# Nanobody design against a DUF2188 domain-containing protein

The target was a DUF2188 domain-containing protein from an Alphaproteobacteria bacterium. Its site combined a helix face, a strand and the C-terminal stretch, with acidic residues surrounding hydrophobic patches.

Target sequence: MMLGRHVYRVHPTEQGWTVTKEGEDHPRSGFPGREEAIAEAVRLAESDEPAKVTVDNGDGTIAEEWLFGSDPVTELGA

Starting nanobody (VHH): QVQLQESGGGLVQSGGSLRLSCAASRNIFRLMAIGWYRQAPGNQRELVASISRRGSTNYVDSVKGRFTISRDIAENTVYLQMNSLNPEDTAVYYCKGILFIPDGNSGYWGKGTQVTVSS

The two are predicted to dock like this:
């Protein structure tokens, strides 16, 4: 169940790095590099808020995660 | 992880100008809201200007009209243009970036850049 957020995953493959959206049958895109895939996942998530980007290590663990929606500017000065 | 690097500090005469830069190498920098803070000796670090992810700006009264914060998304850089400087602006200036993660937020500080304004 995707409870209130669209989830994009960046994960390694034999050919490089792949961006998928949870709930879709086909990957969105593939890249030779990790940061290239992250940049695309971020671009997609920004257009599809509320969203989350999850970067997988490839062994079932998560390397990084970010939330997209409200602006974190409210946390400056706190 | 994101590493922030300030540059552009230095010694200037009263009435002069400086432009500070806060840069990062990772594209996720564009997710961050960015604040410029300053700390003079013996004082607490204080926020002086901020810019949201979408470019909305805010300033404290003491710098309003003299300082301008801006960002260049393509260059992963935030600038602080400081005009009409006076000795009271002397401080170490830090940039801070903040973004949301599950279970809260993640904040990143630069190492700081010295600004010294002589009379």
């Amino acid at each position: 169940m995707m409870l209130g957020r669209h989830v994009y995953r960046v994960h390694p493959t034999e050919q490089g790095w792949t961006v998928t959206k949870e709930g879709e049958d086909h990957p969105r895109s593939g890249f030779p590099g990790r940061e290239e895939a992250i940049a695309e996942a971020v671009r997609l998530a920004e257009s599809d808020e509320p969203a989350k980007v999850t970067v997988d290590n490839g062994d079932g663990t998560i390397a990084e995660e970010w939330l997209f929606g409200s602006d974190p500017v409210t946390e400056l000065g706190a | 992880q994101v590493q922030l690097q300030e540059s552009g500090g230095g010694l200037v005469q009263s009435g002069g100008s400086l432009r500070l830069s806060c840069a990062a190498s990772r594209n996720i920098f564009r997710l961050m809201a960015i604040g410029w803070y300053r700390q003079a000796p013996g004082n607490q670090r204080e926020l002086v200007a901020s810019i949201s992810r979408r470019g909305s700006t805010n300033y404290v009264d003491s710098v309003k009209g003299r300082f301008t914060i801006s960002r260049d998304i393509a260059e992963n850089t935030v600038y602080l243009q400081m005009n009409s400087l006076n000795p009271e602006d002397t401080a170490v200036y830090y940039c801070k970036g903040i973004l949301f993660i599950p279970d809260g937020n993640s904040g990143y500080w630069g190492k700081g850049t010295q600004v010294t304004v002589s009379s």

All structures and effects on binding here were computed, not measured. Residues are numbered sequentially along each chain, without an antibody scheme. Every swap was in the binder, and each candidate was made from, and compared with, the best design so far.

1. R30S/N105S was predicted to be highly unfavorable for binding. Binder R30 in CDR1 had formed a salt bridge with target E46, while N105 in CDR3 had only grazed target E75. The candidate could not be placed reliably on the target. Serine is short and uncharged, so losing the bridge was a plausible cause, though the swaps were not separated.

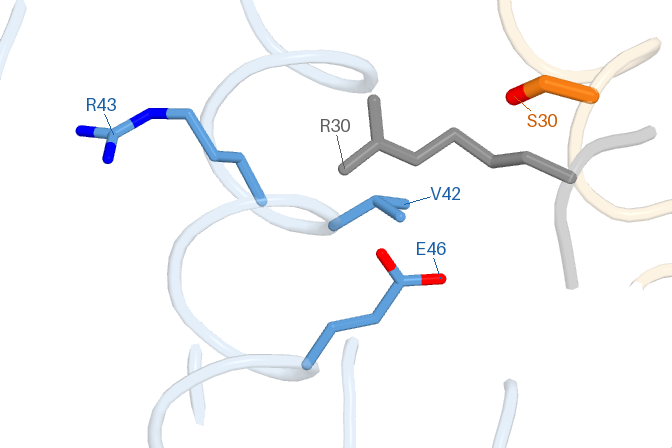
R30S beside target V42, R43 and E46, with the old side chain in gray, the new one in orange and target residues in blue. Throughout, dashed lines are the polar contacts of just the one model drawn; only those that persist from model to model count as bonds in the text.

2. L31G/S52I gave a much looser predicted binder than the starting design. Binder L31 in CDR1 had rested against target V42, W66 and F68, and S52 in CDR2 against target V73. No dependable complex emerged. Glycine may have left the hydrophobic patch uncovered, and the branched isoleucine may have crowded a spot that fitted serine.

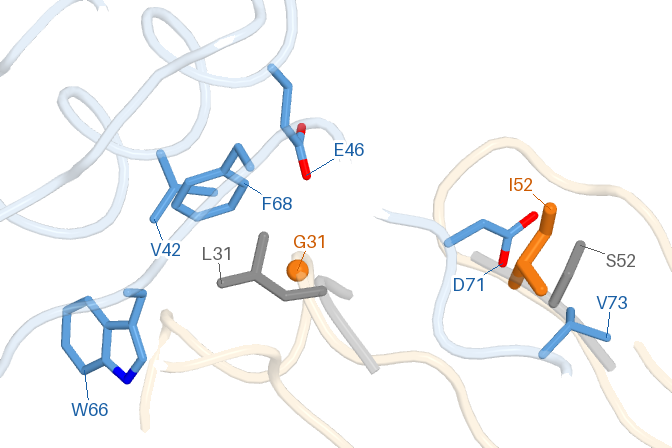
L31G/S52I with target V42, W66, F68 and V73.

3. For R30H/F100Y, predicted affinity was sharply down. Binder F100 in CDR3 had made a backbone-to-backbone hydrogen bond with target L67 and lain against L67, S70, D71, P72 and E75. The new binding mode was uncertain. Tyrosine's hydroxyl may have fitted poorly there, or the shorter, mostly neutral histidine may have failed to replace the bridge to target E46.

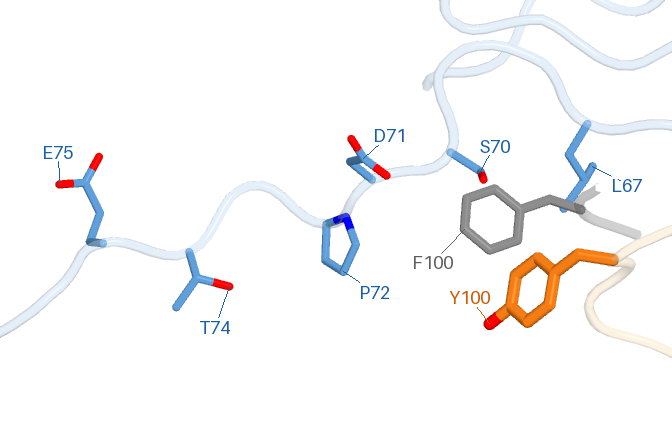
F100Y among target L67, S70, D71, P72 and E75.

4. What I34P/R54H did to modelled binding was weaken it greatly. Binder I34 in CDR1 had only brushed target L76, whereas R54 in CDR2 had paired its charge with target E49. No reliable pose showed what changed, but proline removes a backbone hydrogen-bond donor and could have distorted the strand leading out of CDR1.

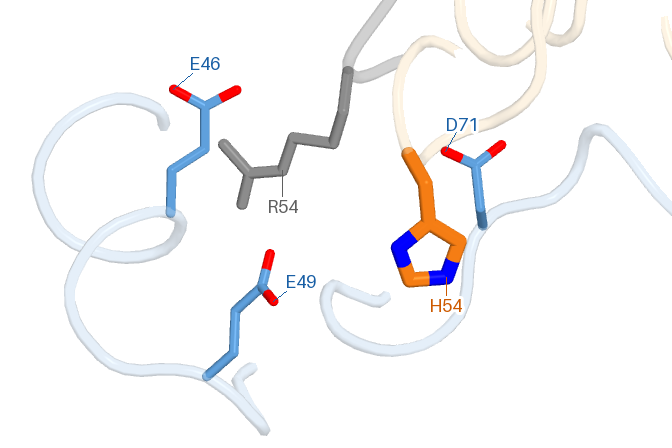
R54H near target E46, E49 and D71, with the candidate laid onto the earlier design's pose.

5. With the binder carrying L31M/N105H, its predicted affinity rose. Binder M31 kept leucine's contacts with target V42 and F68, gave up W66 and reached E46. Binder H105 settled against target E75, which asparagine had hardly reached, and binder I28 gained contacts with target V42 and F68. Flexible methionine may have let CDR1 seat more closely, while the histidine ring offered more surface. Both swaps were carried forward in the best design so far.

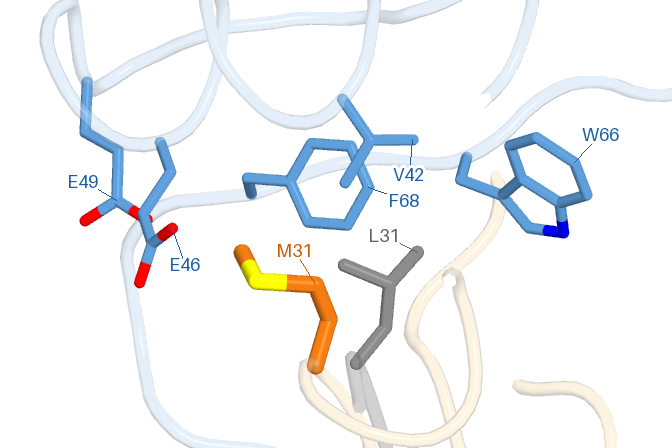
L31M with target V42, E46, W66 and F68.

6. The computed effect of G35S/F100S on binding was strongly unfavorable. Binder G35 in CDR1 had lain at the edge of target L76, and F100 had covered target S70, D71, P72 and E75. The candidate found no convincing placement. Serine probably could not fill the space left by the ring, although adding a side chain at binder position 35 may also have mattered.

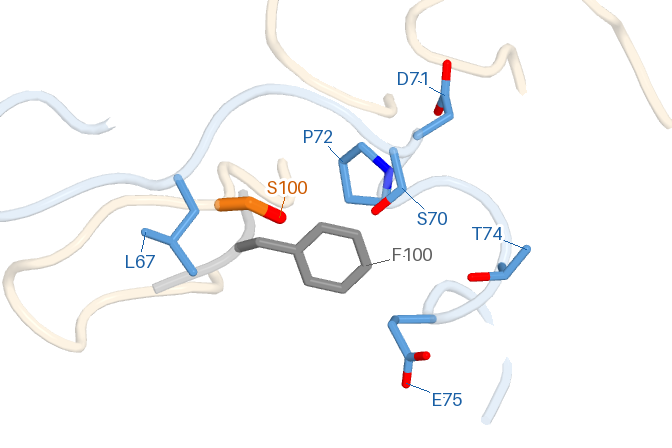
F100S overlaid on the earlier design's pose, beside target S70, D71, P72 and E75.

7. R54V/P102S yielded a looser predicted binder than the best design so far. Binder V54 lost the salt bridge to target E49 and only skimmed D71. In CDR3, binder S102 hydrogen-bonded to target E65, replacing proline's packing against E65 and L67. Binder M31 also lost target V42, while binder N27 gained that contact and a hydrogen bond to the backbone of target A39. The new bonds apparently did not repay the losses, which may have included proline's stiffening of the loop.

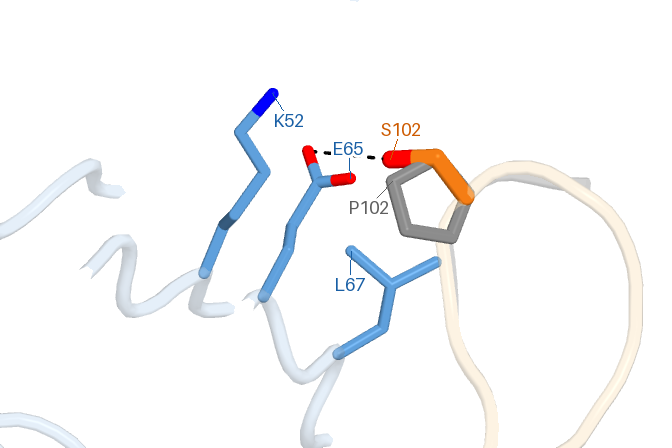
P102S with target K52, E65 and L67.

8. Predicted affinity for K96R/I101L was far down. In CDR3, binder K96 had leaned on target L76, and I101 had made only glancing contact with target E65, W66 and L67. Both swaps were conservative, yet no trustworthy pose resulted. The contacts did not explain so large a loss.

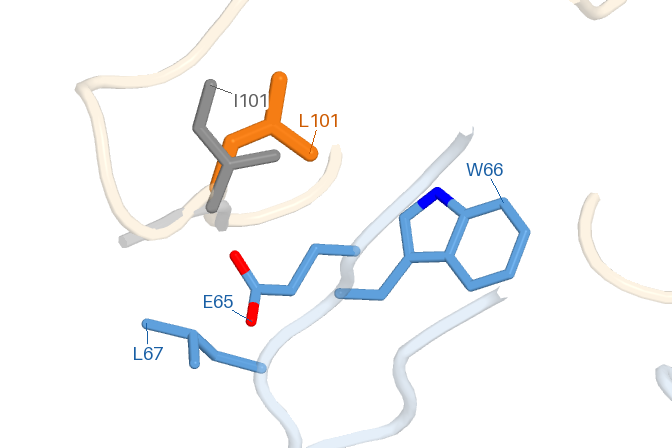
I101L beside target E65, W66 and L67.

9. A33V/P102M severely weakened predicted binding. Binder A33 in CDR1 had fitted against target P72 and V73, and P102 against target E65 and L67. The new complex was too uncertain to interpret. Valine may have been too large for alanine's place, and methionine would have lacked proline's backbone constraint.

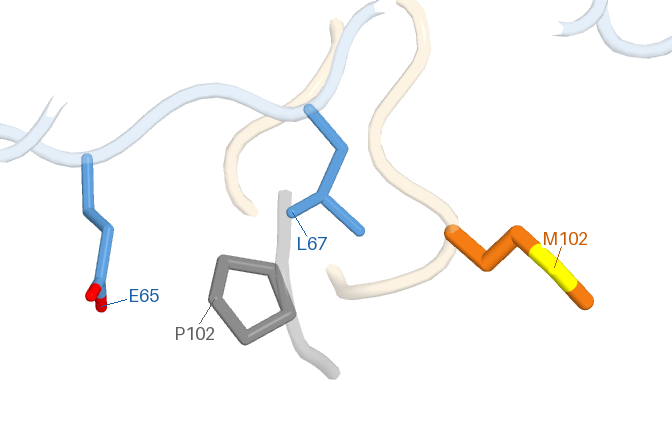
P102M superimposed on the earlier design's pose, with target E65 and L67.

10. When the binder carried I51Y/P102V, its expected affinity fell steeply. Binder I51 in CDR2 had scarcely met target V73, so a bulky tyrosine may have disturbed the nanobody's own packing. Valine, though hydrophobic, may not have reproduced proline's fit against target E65 and L67. There was no dependable pose to check either idea.

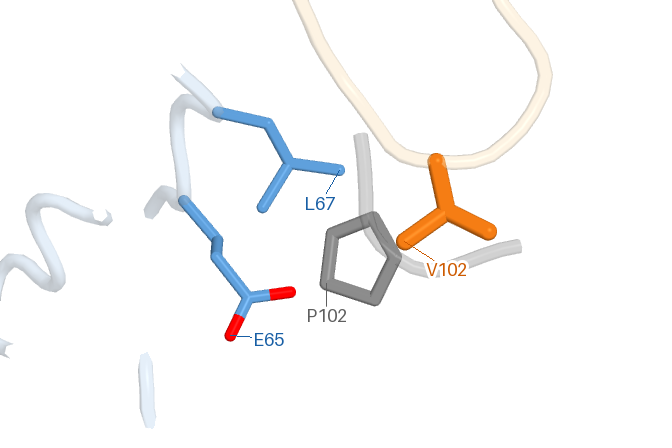
P102V next to target E65 and L67.

11. M31L/H105D was very unfavorable for predicted binding. Binder M31 had contacted target V42, E46 and F68, and H105 had lain against target E75. The candidate had no well-defined placement. Because leucine simply restored the starting residue, aspartate was the likelier cause, probably by putting a negative charge next to target E75.

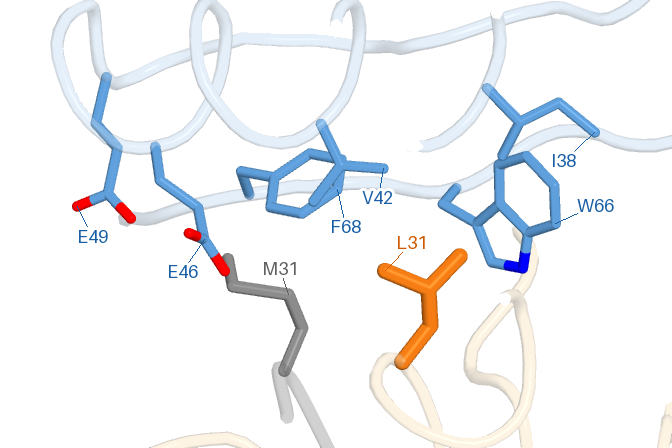
M31L among target V42, E46, W66 and F68.

12. N27D/L99D produced a far looser binder in the prediction. Binder N27 in CDR1 had touched target A39, and L99 in CDR3 had sat against target W66. No credible arrangement was found. Aspartate is a poor partner for a tryptophan ring face, and the added negative charges may have been repelled by this acidic site.

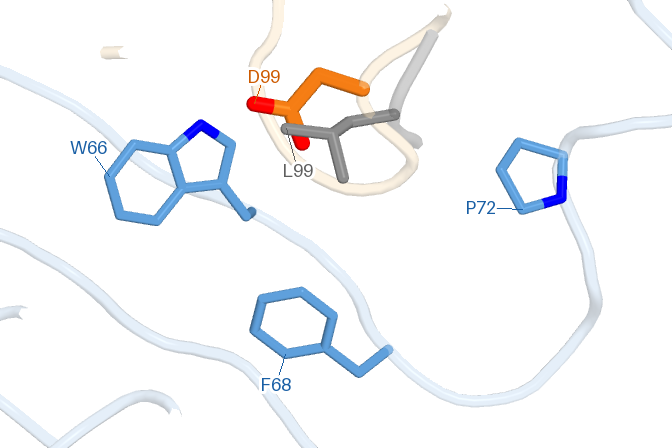
L99D laid onto the earlier design's pose, near target W66, F68 and P72.

13. For R54S/I98V, predicted affinity was up. Binder S54 gave up the salt bridge to target E49 and made a backbone hydrogen bond to target D71. In CDR3, binder V98 kept target P72 and L76 but no longer reached E75, and binder R53 lost its packing against target D71 and P72. The smaller side chains may have eased the fit around the target's C-terminal stretch, though neither could be credited alone. Both were carried forward with L31M/N105H.

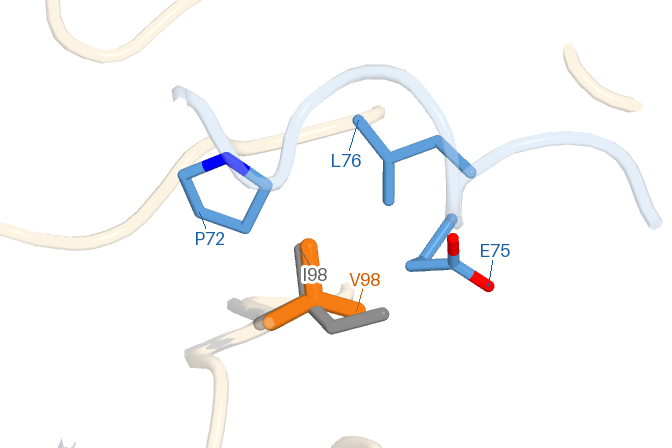
I98V with target P72, E75 and L76.

14. What S54Y/K96Q did to computed binding was weaken it drastically. Binder S54 had bonded through its backbone to target D71, and K96 had lain along target L76. The candidate's position was unresolved. Tyrosine may have crowded CDR2, while glutamine removed a positive charge facing an acidic target.

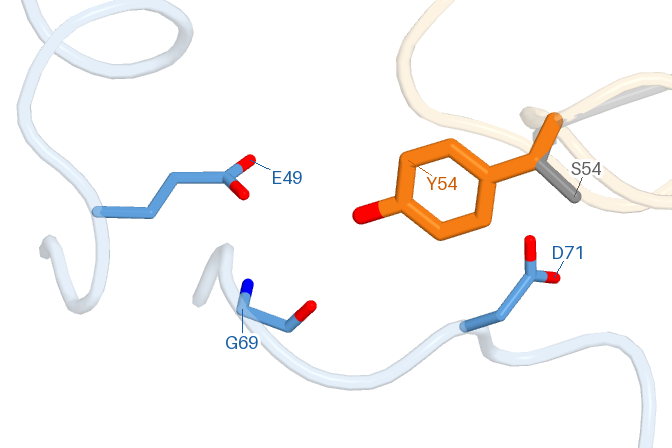
S54Y overlaid on the earlier design's pose, with target E49, G69 and D71.

15. With M31F/F100Q in the binder, modelled affinity dropped a long way. Binder M31 had fitted against target V42, E46 and F68, and F100 against the stretch around target P72. No reliable complex was obtained. A rigid ring may not have suited methionine's space, and polar glutamine probably replaced phenylalanine's broad surface poorly.

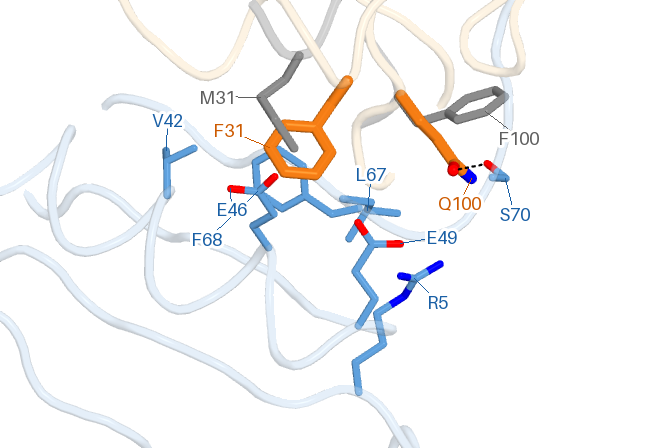
M31F/F100Q with target V42, E46, L67, F68 and S70.

16. The predicted effect of R30P/L99P was heavily unfavorable for binding. The swaps removed the side chains that had bridged to target E46 and rested on target W66, and the pose became uncertain. Prolines in both CDR1 and CDR3 could also have bent those loops out of shape.

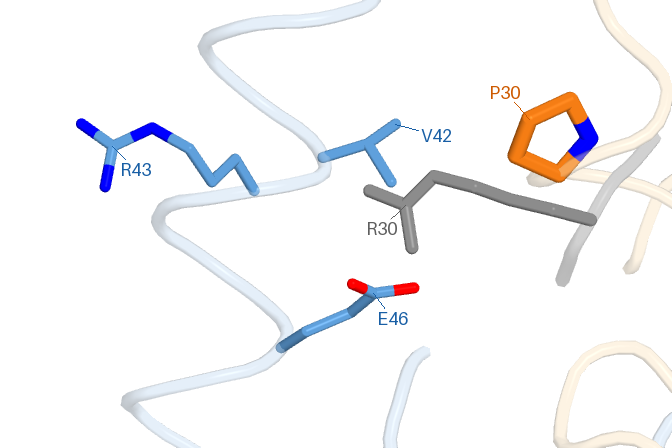
R30P beside target V42, R43 and E46.

17. R26N/L99F made a much looser predicted binder than the best design so far. Binder R26 in CDR1 had formed salt bridges with target E35 and E64, despite the like charge of target R34 nearby. The candidate could not be placed with confidence. Asparagine could not supply those charge pairs, and phenylalanine may have been too bulky against target W66.

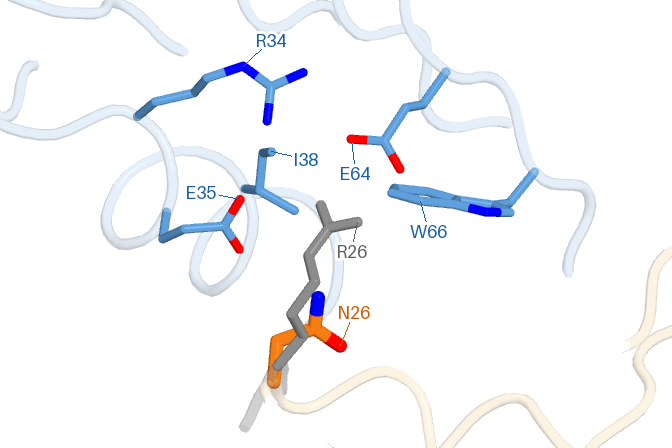
R26N superimposed on the earlier design's pose, near target R34, E35 and E64.

18. Computed affinity for L99F/H105G was steeply down. Binder L99 had contacted target W66, and H105 had both packed against and hydrogen-bonded to target E75. No firm pose emerged. Glycine removed the side chain facing target E75. This second large loss with L99F also cast suspicion on the larger ring, although that swap was never made alone.

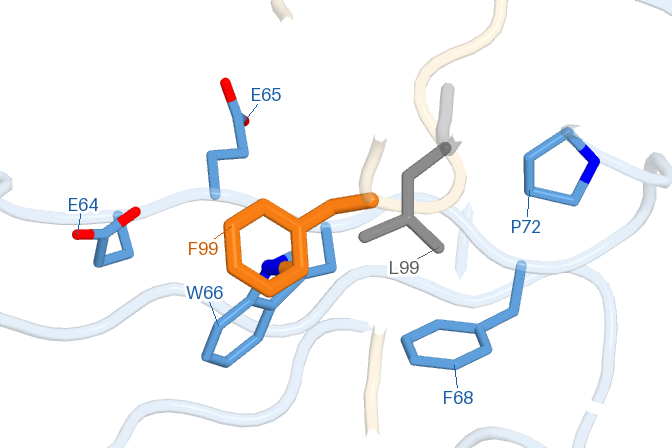
L99F with target E65, W66, F68 and P72.

19. G35S/F100D greatly weakened predicted binding. Binder G35 had been only marginally in contact with target L76, while F100 had spread across target S70, D71, P72 and E75. The binding mode was left undetermined. Aspartate probably both lost the ring's packing and met repulsion from target D71 and E75, though G35S could have contributed.

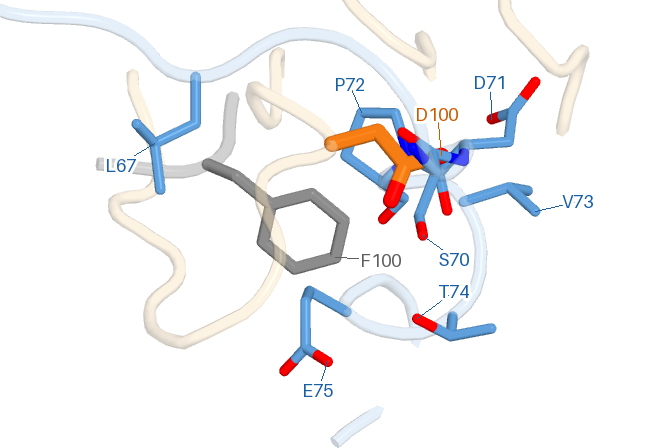
F100D laid onto the earlier design's pose, among target S70, D71, P72 and E75.

The best design overall was candidate 13, which carried L31M/R54S/I98V/N105H. It had a confidently modelled interface and was predicted to bind far better than the starting design.

Final sequence: QVQLQESGGGLVQSGGSLRLSCAASRNIFRMMAIGWYRQAPGNQRELVASISRSGSTNYVDSVKGRFTISRDIAENTVYLQMNSLNPEDTAVYYCKGVLFIPDGHSGYWGKGTQVTVSS

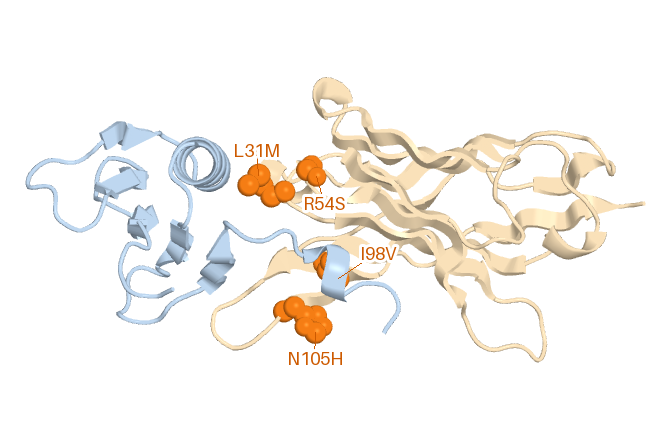
The whole final complex, with the target in pale blue, the binder in pale orange and the side chains changed by L31M/R54S/I98V/N105H as orange spheres.

The predictions favored closely fitting hydrophobic side chains over two target patches. Binder I28, M31 and L99 covered the patch formed by target V42, W66 and F68. Binder A33, S52, K96, V98 and F100 met the one around target P72, V73 and L76. Binder F100 also bonded to the backbone of target L67, with P102 packed alongside. Around these patches, the favored design answered the target's acids: binder R26 paired with target E35 and E64, binder R30 with target E46, and binder R53 with target E49, while binder H105 hydrogen-bonded to target E75.

Because swaps came in pairs, preferences at single positions remained inferences. In the binder, the predictions favored flexible methionine at 31 together with histidine at 105, and small serine at 54 together with valine at 98, where arginine's salt bridge from 54 proved dispensable. They also favored keeping R26, R30, A33, K96, L99, F100 and P102. They disfavored candidates that added acidic side chains facing the site, put new prolines in the CDRs, added bulk at small contact residues, or stripped away the hydrophobic cover.